The site on this putative acetyltransferase from Symmachiella dynata poses a problem of mixed chemistry. Its helices and loops set acidic side chains beside arginines, small hydrophobic patches and exposed backbone. A 63-residue minibinder, presenting a β-sheet and a loop, has to match that mosaic and pay for stripping water from the polar groups it covers.

Target sequence: MRHASASDLEFIAESFVKIPRFMQSGETDAYIAALPTQVDDSIRELASRYICDDDRIALVVESEGQLIACLLGEIRQPSLTAANLGDVGFISICWVEPQFRNSGCAAKLVSEAEEWFCSRGIELLEVSYMAKNETAANVWQQLGFEPFRVLAYKSLAGD

Starting binder: VDSVERRKAKDGSTMFILKYHDEETDTDYLIYLIYNPKENTLTILLYENRDGKEKYSRFKFDL

Structure prediction before any mutation:
Amino acid sequence: MRHASASDLEFIAESFVKIPRFMQSGETDAYIAALPTQVDDSIRELASRYICDDDRIALVVESEGQLIACLLGEIRQPSLTAANLGDVGFISICWVEPQFRNSGCAAKLVSEAEEWFCSRGIELLEVSYMAKNETAANVWQQLGFEPFRVLAYKSLAGD
Amino acid sequence: VDSVERRKAKDGSTMFILKYHDEETDTDYLIYLIYNPKENTLTILLYENRDGKEKYSRFKFDL
Repeated sequence: MRHASASDLEFIAESFVKIPRFMQSGETDAYIAALPTQVDDSIRELASRYICDDDRIALVVESEGQLIACLLGEIRQPSLTAANLGDVGFISICWVEPQFRNSGCAAKLVSEAEEWFCSRGIELLEVSYMAKNETAANVWQQLGFEPFRVLAYKSLAGD
Repeated sequence: VDSVERRKAKDGSTMFILKYHDEETDTDYLIYLIYNPKENTLTILLYENRDGKEKYSRFKFDL
């Protein structure tokens, strides 16, 4: 496990579309169906920010010369902006290739991110995952994350 | 070349981001030139977009 290098850009960019592809292969709704499933230039620009920006982290895991997992995170304002909290750590992406699941990759990635956030004076971590993604909910709870907010949507398209 | 942007990555690499539209083939090119000074390597990520289809190529050179 290591920090991403600049040459890892395509793998980091692809990580933004892996969860949407997984969600759209199963049970879906209109919101999940609208998630991007193809990398474009705007996603590559976002990926480069995780590689370049000092307030962001990109971690990758290699196995036999292949990248098999990553974690992307950033220091930002808390999701509840009225909360009397300083900046928080936010985990934007944690992806492990299916054949490497249950190998402890996610736990190791999160542990390394926690050390990095702590070294930057961060005391609270947030993660966000799609409400219908039961696998993600279970993994994050096993890693010690407690759900604290649900975002719900309603379409106002005419009848 | 329509634009060039230079960006410093946290690993010490320099990234040059080049965009170019070829009018003869109606193709949009996006090129990342990545020099890693610790390895003394150049990595090229090449994206060619024509008619909504994208082709990706990767090249690495030890300098």

All the structures here are computed predictions, and the outcomes come from evaluating their interfaces, not from measurement.

## Variant 1: positions 11, 32 and 54

The binder's Asp11 goes to Tyr, Tyr32 to Phe and Glu54 to Arg. On the target, Asp11 touches Ser5 and hydrogen-bonds to the Ala6 backbone, Tyr32 lies against Leu9 and Arg44, and Glu54 pairs with Arg44 near Asp41. The variant comes out far behind the starting design in the prediction. It has no reliable docking geometry, and the replacements cannot be judged separately.

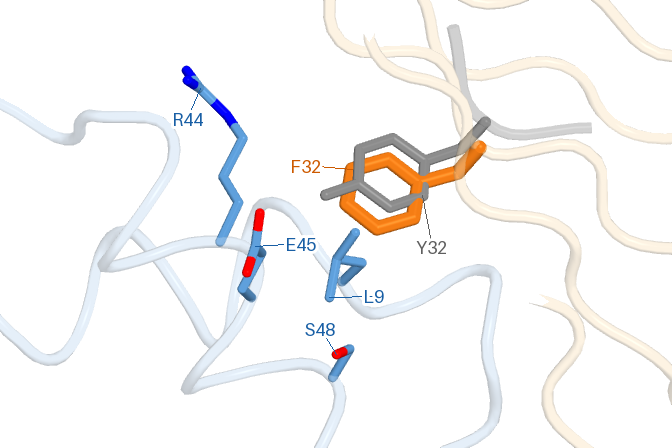
Tyr32 to Phe near Leu9 and Arg44, with the old side chain gray, the new one orange and target residues blue. In every panel, a dashed line is a polar contact in that particular model; the text follows the consensus of the predictions, so the two can differ.

## Variant 2: positions 11 and 32

Asp11 to Glu lengthens the acid that meets the target's Ala6 backbone, and Tyr32 to Trp enlarges the ring over Leu9 and Arg44. Predicted affinity is much lower. The binder's placement is uncertain; the indole may be too bulky, but either change could be responsible.

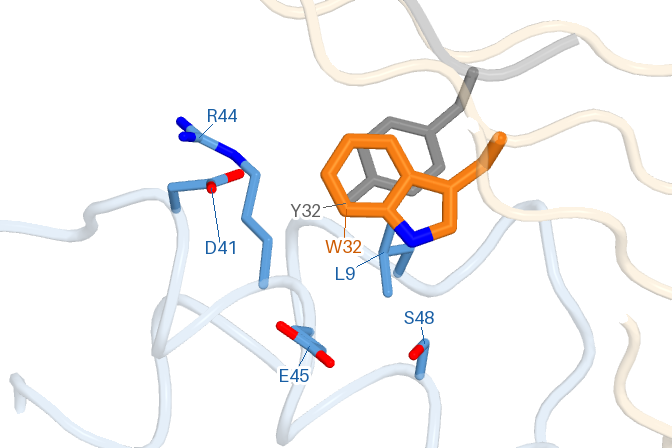
Tyr32 to Trp beside the target's Leu9, Asp41 and Arg44.

## Variant 3: position 11

Asp11 to Tyr now comes alone, removing the carboxylate beside the target's Ser5 and Ala6. This is expected to reduce affinity sharply, and no dependable complex emerges. Probably a ring cannot take over the acid's hydrogen bond to the backbone, which could suffice to explain variant 1.

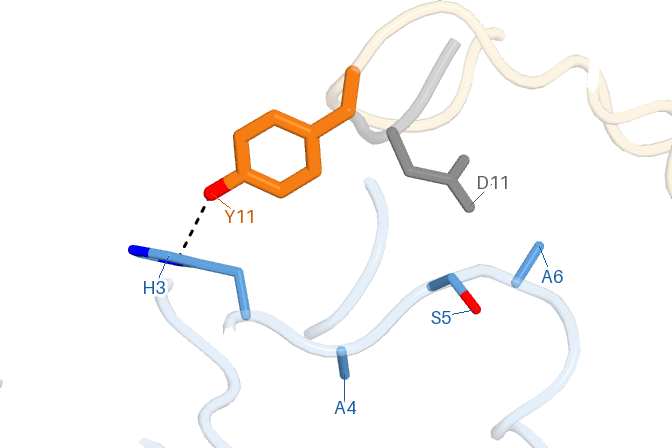
Asp11 to Tyr near the target's Ser5 and Ala6.

## Variant 4: positions 11, 34 and 58

Asp11 to Tyr is joined by Ile34 to Leu and Arg58 to Asn. Ile34 rests on the target's Ala6, and Arg58 hydrogen-bonds to the Ser7 backbone. The combination falls far behind in the prediction, without a trustworthy binding mode. Since Tyr11 does that alone, we learn little about its companions.

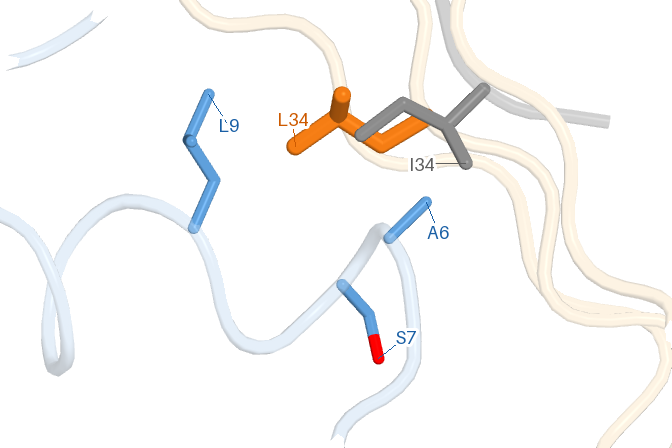
Ile34 to Leu beside the target's Ala6, Ser7 and Leu9.

## Variant 5: position 9

The binder's Ala9, which only grazes the target's Ala6, Ile51 and Cys52, goes to Trp. Predicted affinity drops steeply. The model cannot settle on a complex, perhaps because the space around the methyl group is too small for an indole.

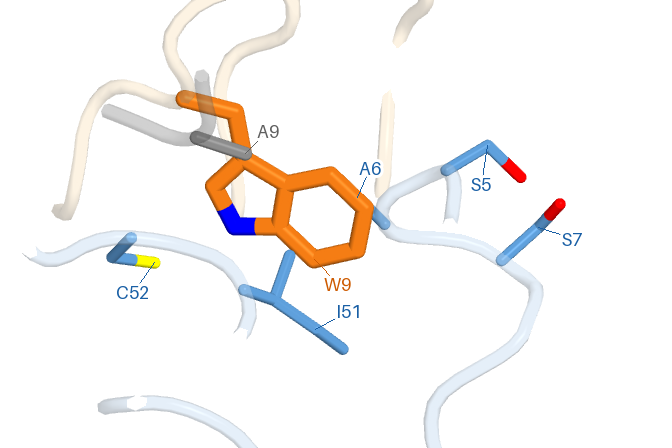
Ala9 to Trp, laid onto the earlier design's pose, near the target's Ala6, Ile51 and Cys52.

## Variant 6: position 7

Arg7 to Lys changes a binder residue that forms a salt bridge with Glu45, hydrogen-bonds to Ser48 and leans on Cys52. The variant comes out ahead in the prediction and becomes the best design so far. Lysine keeps the same partners, so the contacts do not explain the gain.

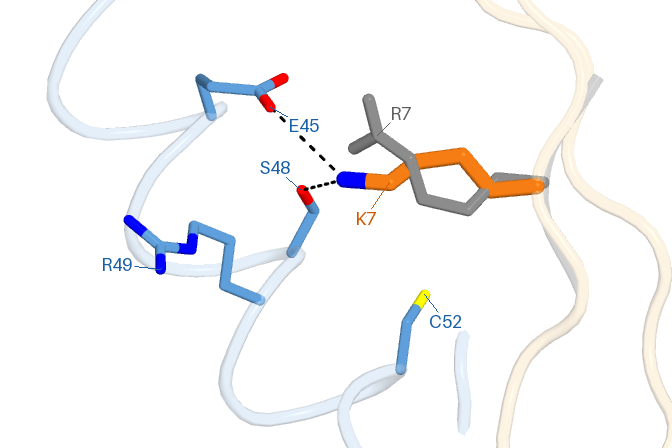
Arg7 to Lys beside the target's Glu45, Ser48 and Cys52.

## Variant 7: positions 47, 54 and 56

The replacements are Tyr47 to Leu, Glu54 to Asp and Tyr56 to Phe. Both tyrosines touch the target's Glu10; Tyr47 also hydrogen-bonds to it and lies against Arg44, the partner of Glu54. Predicted affinity is far below that of the best design so far. Leu47 retains only Arg44, Asp54 merely brushes Val39, and Phe56 stays against Glu10. Losing the hydrogen bond and the salt bridge together is the likely cost.

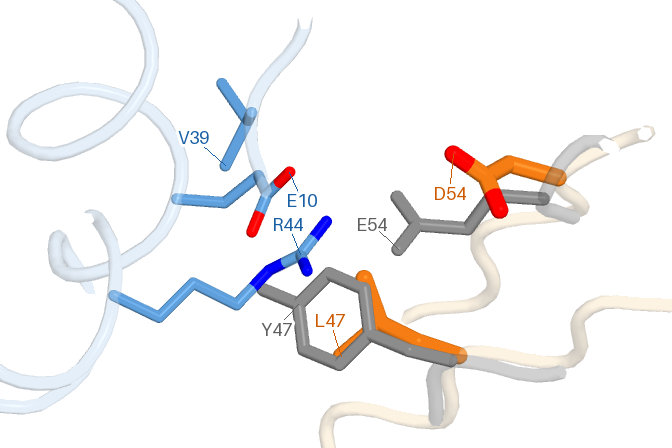
Tyr47 to Leu and Glu54 to Asp near the target's Glu10, Val39 and Arg44.

## Variant 8: position 47

Tyr47 to Arg puts a cation in place of the ring spanning the target's Glu10 and Arg44. This is expected to reduce affinity. Arg47 finds a salt bridge with Asp41, but leaves Glu10 and sits near the positive Arg44. A neutral ring with a hydroxyl seems better suited to lying between opposite charges.

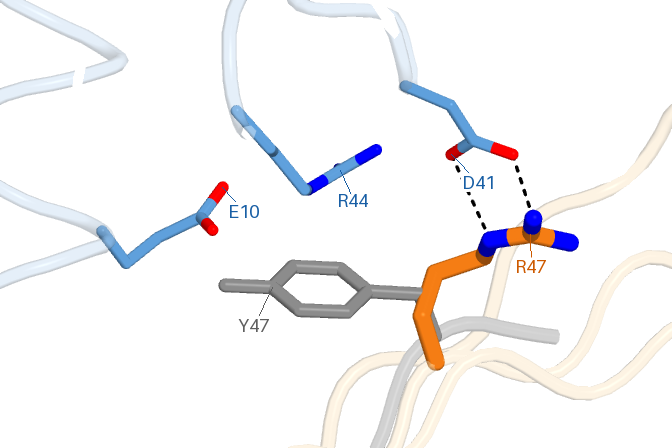
Tyr47 to Arg among the target's Glu10, Asp41 and Arg44.

## Variant 9: positions 5, 11 and 56

Here Glu5 goes to Arg, Asp11 to Glu and Tyr56 to Lys. Glu5 sits near the target's similarly charged Glu45, Asp11 holds the Ala6 backbone, and Tyr56 rests on Glu10. Predicted affinity is higher, and all three replacements carry forward.

Arg5 now pairs with Glu45, while Lys56 bridges Glu10 and Glu14, despite nearby Arg44. Better charge matching probably helps, though no replacement is isolated. Glu11 preserves the aspartate's contacts, which points suspicion in variant 2 toward Trp32.

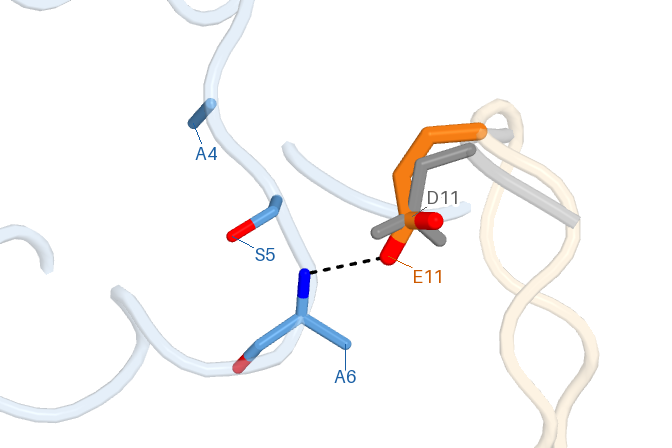
Asp11 to Glu beside the target's Ser5 and Ala6.

## Variant 10: positions 1, 8 and 43

Val1 goes to Leu, Lys8 to Gln and Thr43 to Val. Val1 has no lasting partner on the target, Lys8 skims Cys52, and Thr43 touches Ser7. The prediction is essentially level with the best design so far, which stays in place. The contacts are unchanged, suggesting that Ser7 does not need the threonine's hydroxyl.

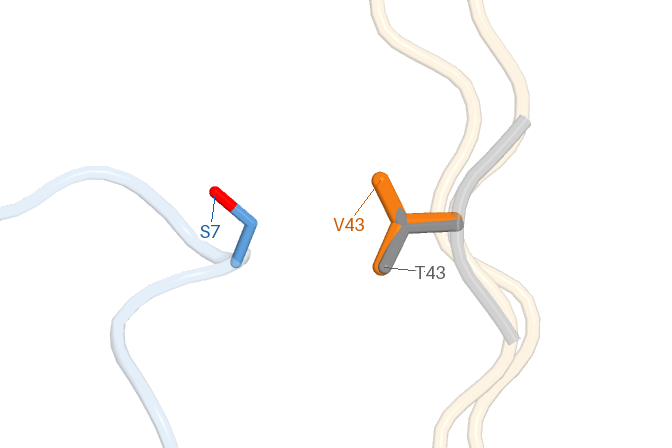
Thr43 to Val next to the target's Ser7.

## Variant 11: position 11

Glu11 to Leu puts a hydrocarbon where the binder touches Ser5 and hydrogen-bonds to the Ala6 backbone. The variant comes out far behind in the prediction, with no credible bound arrangement. Asp and Glu both serve here while Tyr and Leu do not, so the carboxylate probably matters, accepting a hydrogen bond from a backbone amide.

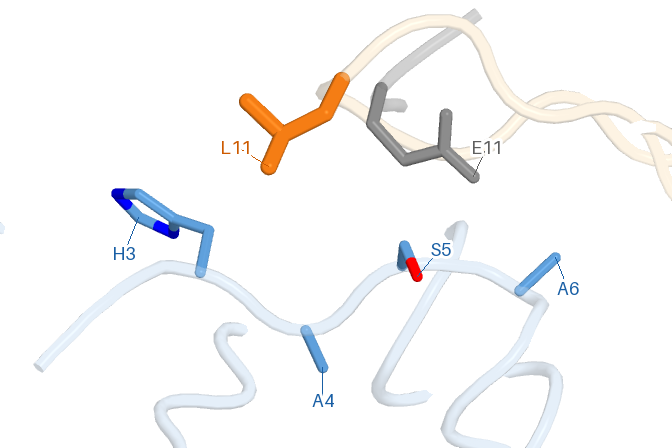
Glu11 to Leu near the target's Ser5 and Ala6.

## Variant 12: positions 8 and 43

Lys8 to Gln and Thr43 to Val return without the terminal change, at the light contact with the target's Cys52 and the contact with Ser7. Predicted affinity is about the same, and neither is kept. Both contacts persist, so these positions appear tolerant.

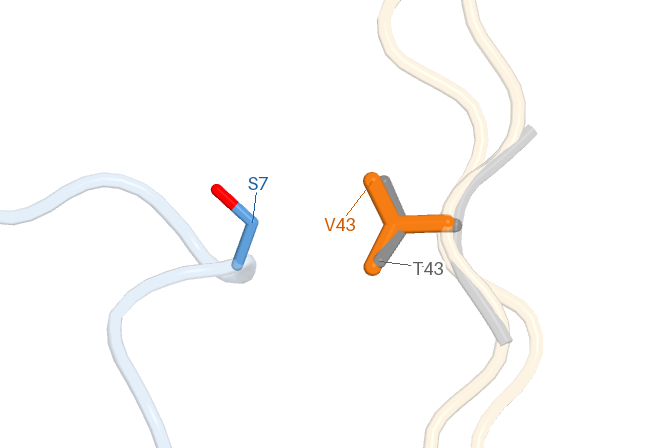
Thr43 to Val beside the target's Ser7.

## Variant 13: positions 1 and 21

Val1 to Leu accompanies His21 to Phe, and neither original residue consistently reaches the target. The pair is expected to reduce affinity. The new side chains make no stable contact either, leaving the loss unexplained. Leu1 appeared harmless in variant 10, so an indirect effect of Phe21 is plausible.

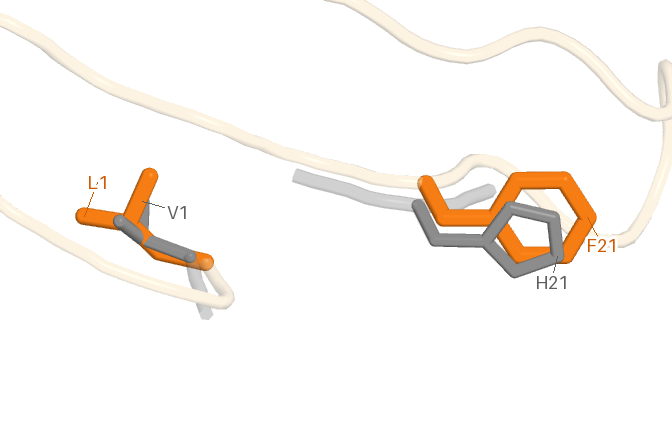
Val1 to Leu and His21 to Phe, with no target residue close enough to draw.

## Variant 14: positions 5, 10 and 34

Arg5 goes to Asp, Lys10 to Arg and Ile34 to Ala. On the target, Arg5 pairs with Glu45 and Ile34 touches Ala6. Lys10 nestles against Ile51, Cys52 and Asp53, hydrogen-bonding to the backbone of Tyr50, Ile51, Asp53 and Arg56. Predicted affinity is lower.

Asp5 loses Glu45. Arg10 keeps much of the backbone bonding and adds Asp54, but gives up Tyr50 and reaches His3 and Trp116, close to the positive Arg120. Ala34 touches Ala6 and Ser7. Elsewhere, the binder's Ser13 takes over the Ala6 hydrogen bond from Glu11, and Met15 gains Ser48 and Cys52. The interface seems to shift, and no single replacement can be blamed.

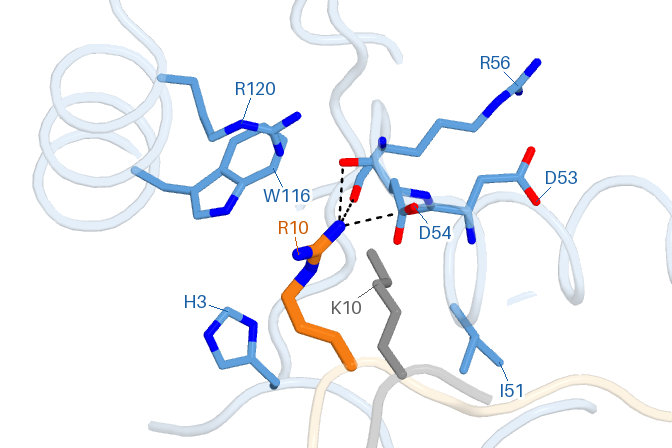
Lys10 to Arg among the target's Ile51, Asp53, Trp116 and Arg120.

## Variant 15: positions 1, 27 and 59

Val1 to Leu, Thr27 to Ile and Phe59 to Tyr all alter binder residues without persistent target contacts. Predicted affinity hardly moves, and the best design so far stands. The new residues also stay clear of the target, which probably accounts for the indifference.

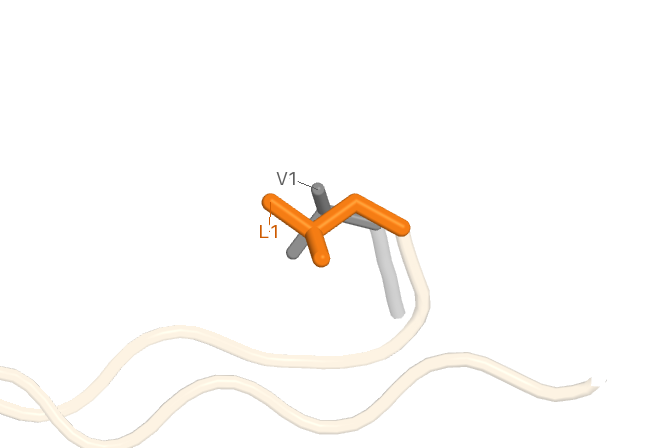
Val1 to Leu, with no target residue near enough to show.

## Variant 16: positions 54 and 56

Glu54 to Tyr removes the acid paired with the target's Arg44, while Lys56 to Arg enlarges the cation at Glu10 and Glu14. A large loss of affinity is expected, and the binder's position becomes uncertain. Arg44 may be left facing a cation without its compensating acid. Every variant altering Glu54 has fared badly, though always with other replacements present.

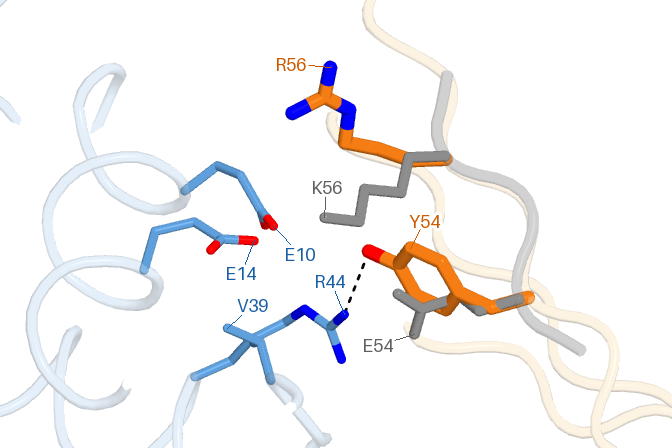
Glu54 to Tyr and Lys56 to Arg near the target's Glu10, Glu14 and Arg44.

## Variant 17: positions 30 and 60

Leu30, which lies against the target's Asp41, goes to Val, and Lys60, which has no regular partner, goes to Asp. This variant comes out ahead in the prediction, and both replacements are kept. Val30 only just reaches Asp41, and Asp60 stays off the interface. Withdrawing hydrocarbon from a carboxylate may help, and this model shows the binder's Lys19 pairing with Asp41, but neither replacement is tested alone.

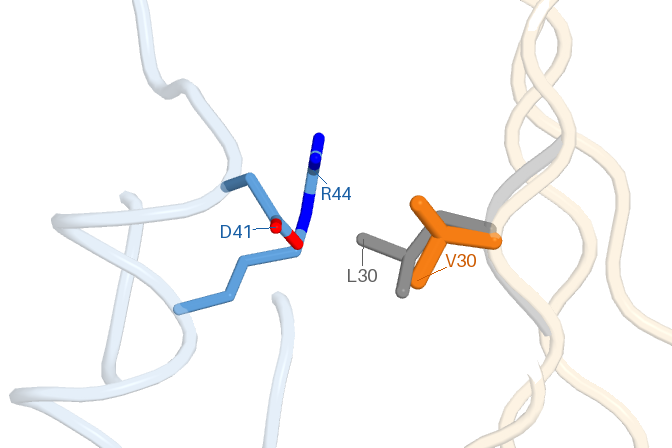
Leu30 to Val near the target's Asp41 and Arg44.

## What the predictions favor

Variant 17 is the best overall, with a confidently modelled interface and predicted affinity far above the start. It carries Arg5, Lys7, Glu11, Val30, Lys56 and Asp60.

Final binder: VDSVRRKKAKEGSTMFILKYHDEETDTDYVIYLIYNPKENTLTILLYENRDGKEKKSRFDFDL

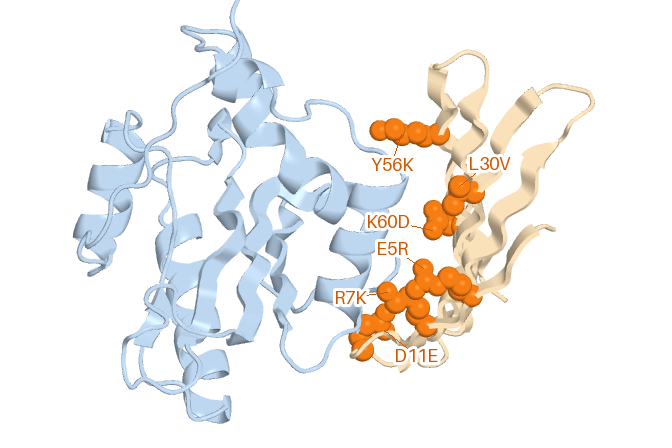
The final complex, with the target pale blue, the binder pale orange and side chains that differ from the start as orange spheres.

The predictions favor cations facing the target's acids: binder Arg5 at Glu45, Lys19 at Asp41, and Lys56 at Glu10 and Glu14. Lysine is preferred at position 7, where the final model retains Ser48 and Cys52 but not the Glu45 salt bridge. The target's Arg44 appears to want Glu54, with Tyr47 spanning it and Glu10.

Exposed target backbone is served by an acid at binder position 11, Lys10 in the same loop, and Arg58. Tyr32 and Leu45 cover the target's Leu9, while Met15 and Ile34 cover Ala6; position 43 accepts Thr or Val. The clearest things to avoid are Tyr or Leu at 11, Trp at 9 and Arg at 47. On evidence from combined replacements only, the predictions also discourage enlarging Tyr32, introducing Phe21 or giving up Glu54.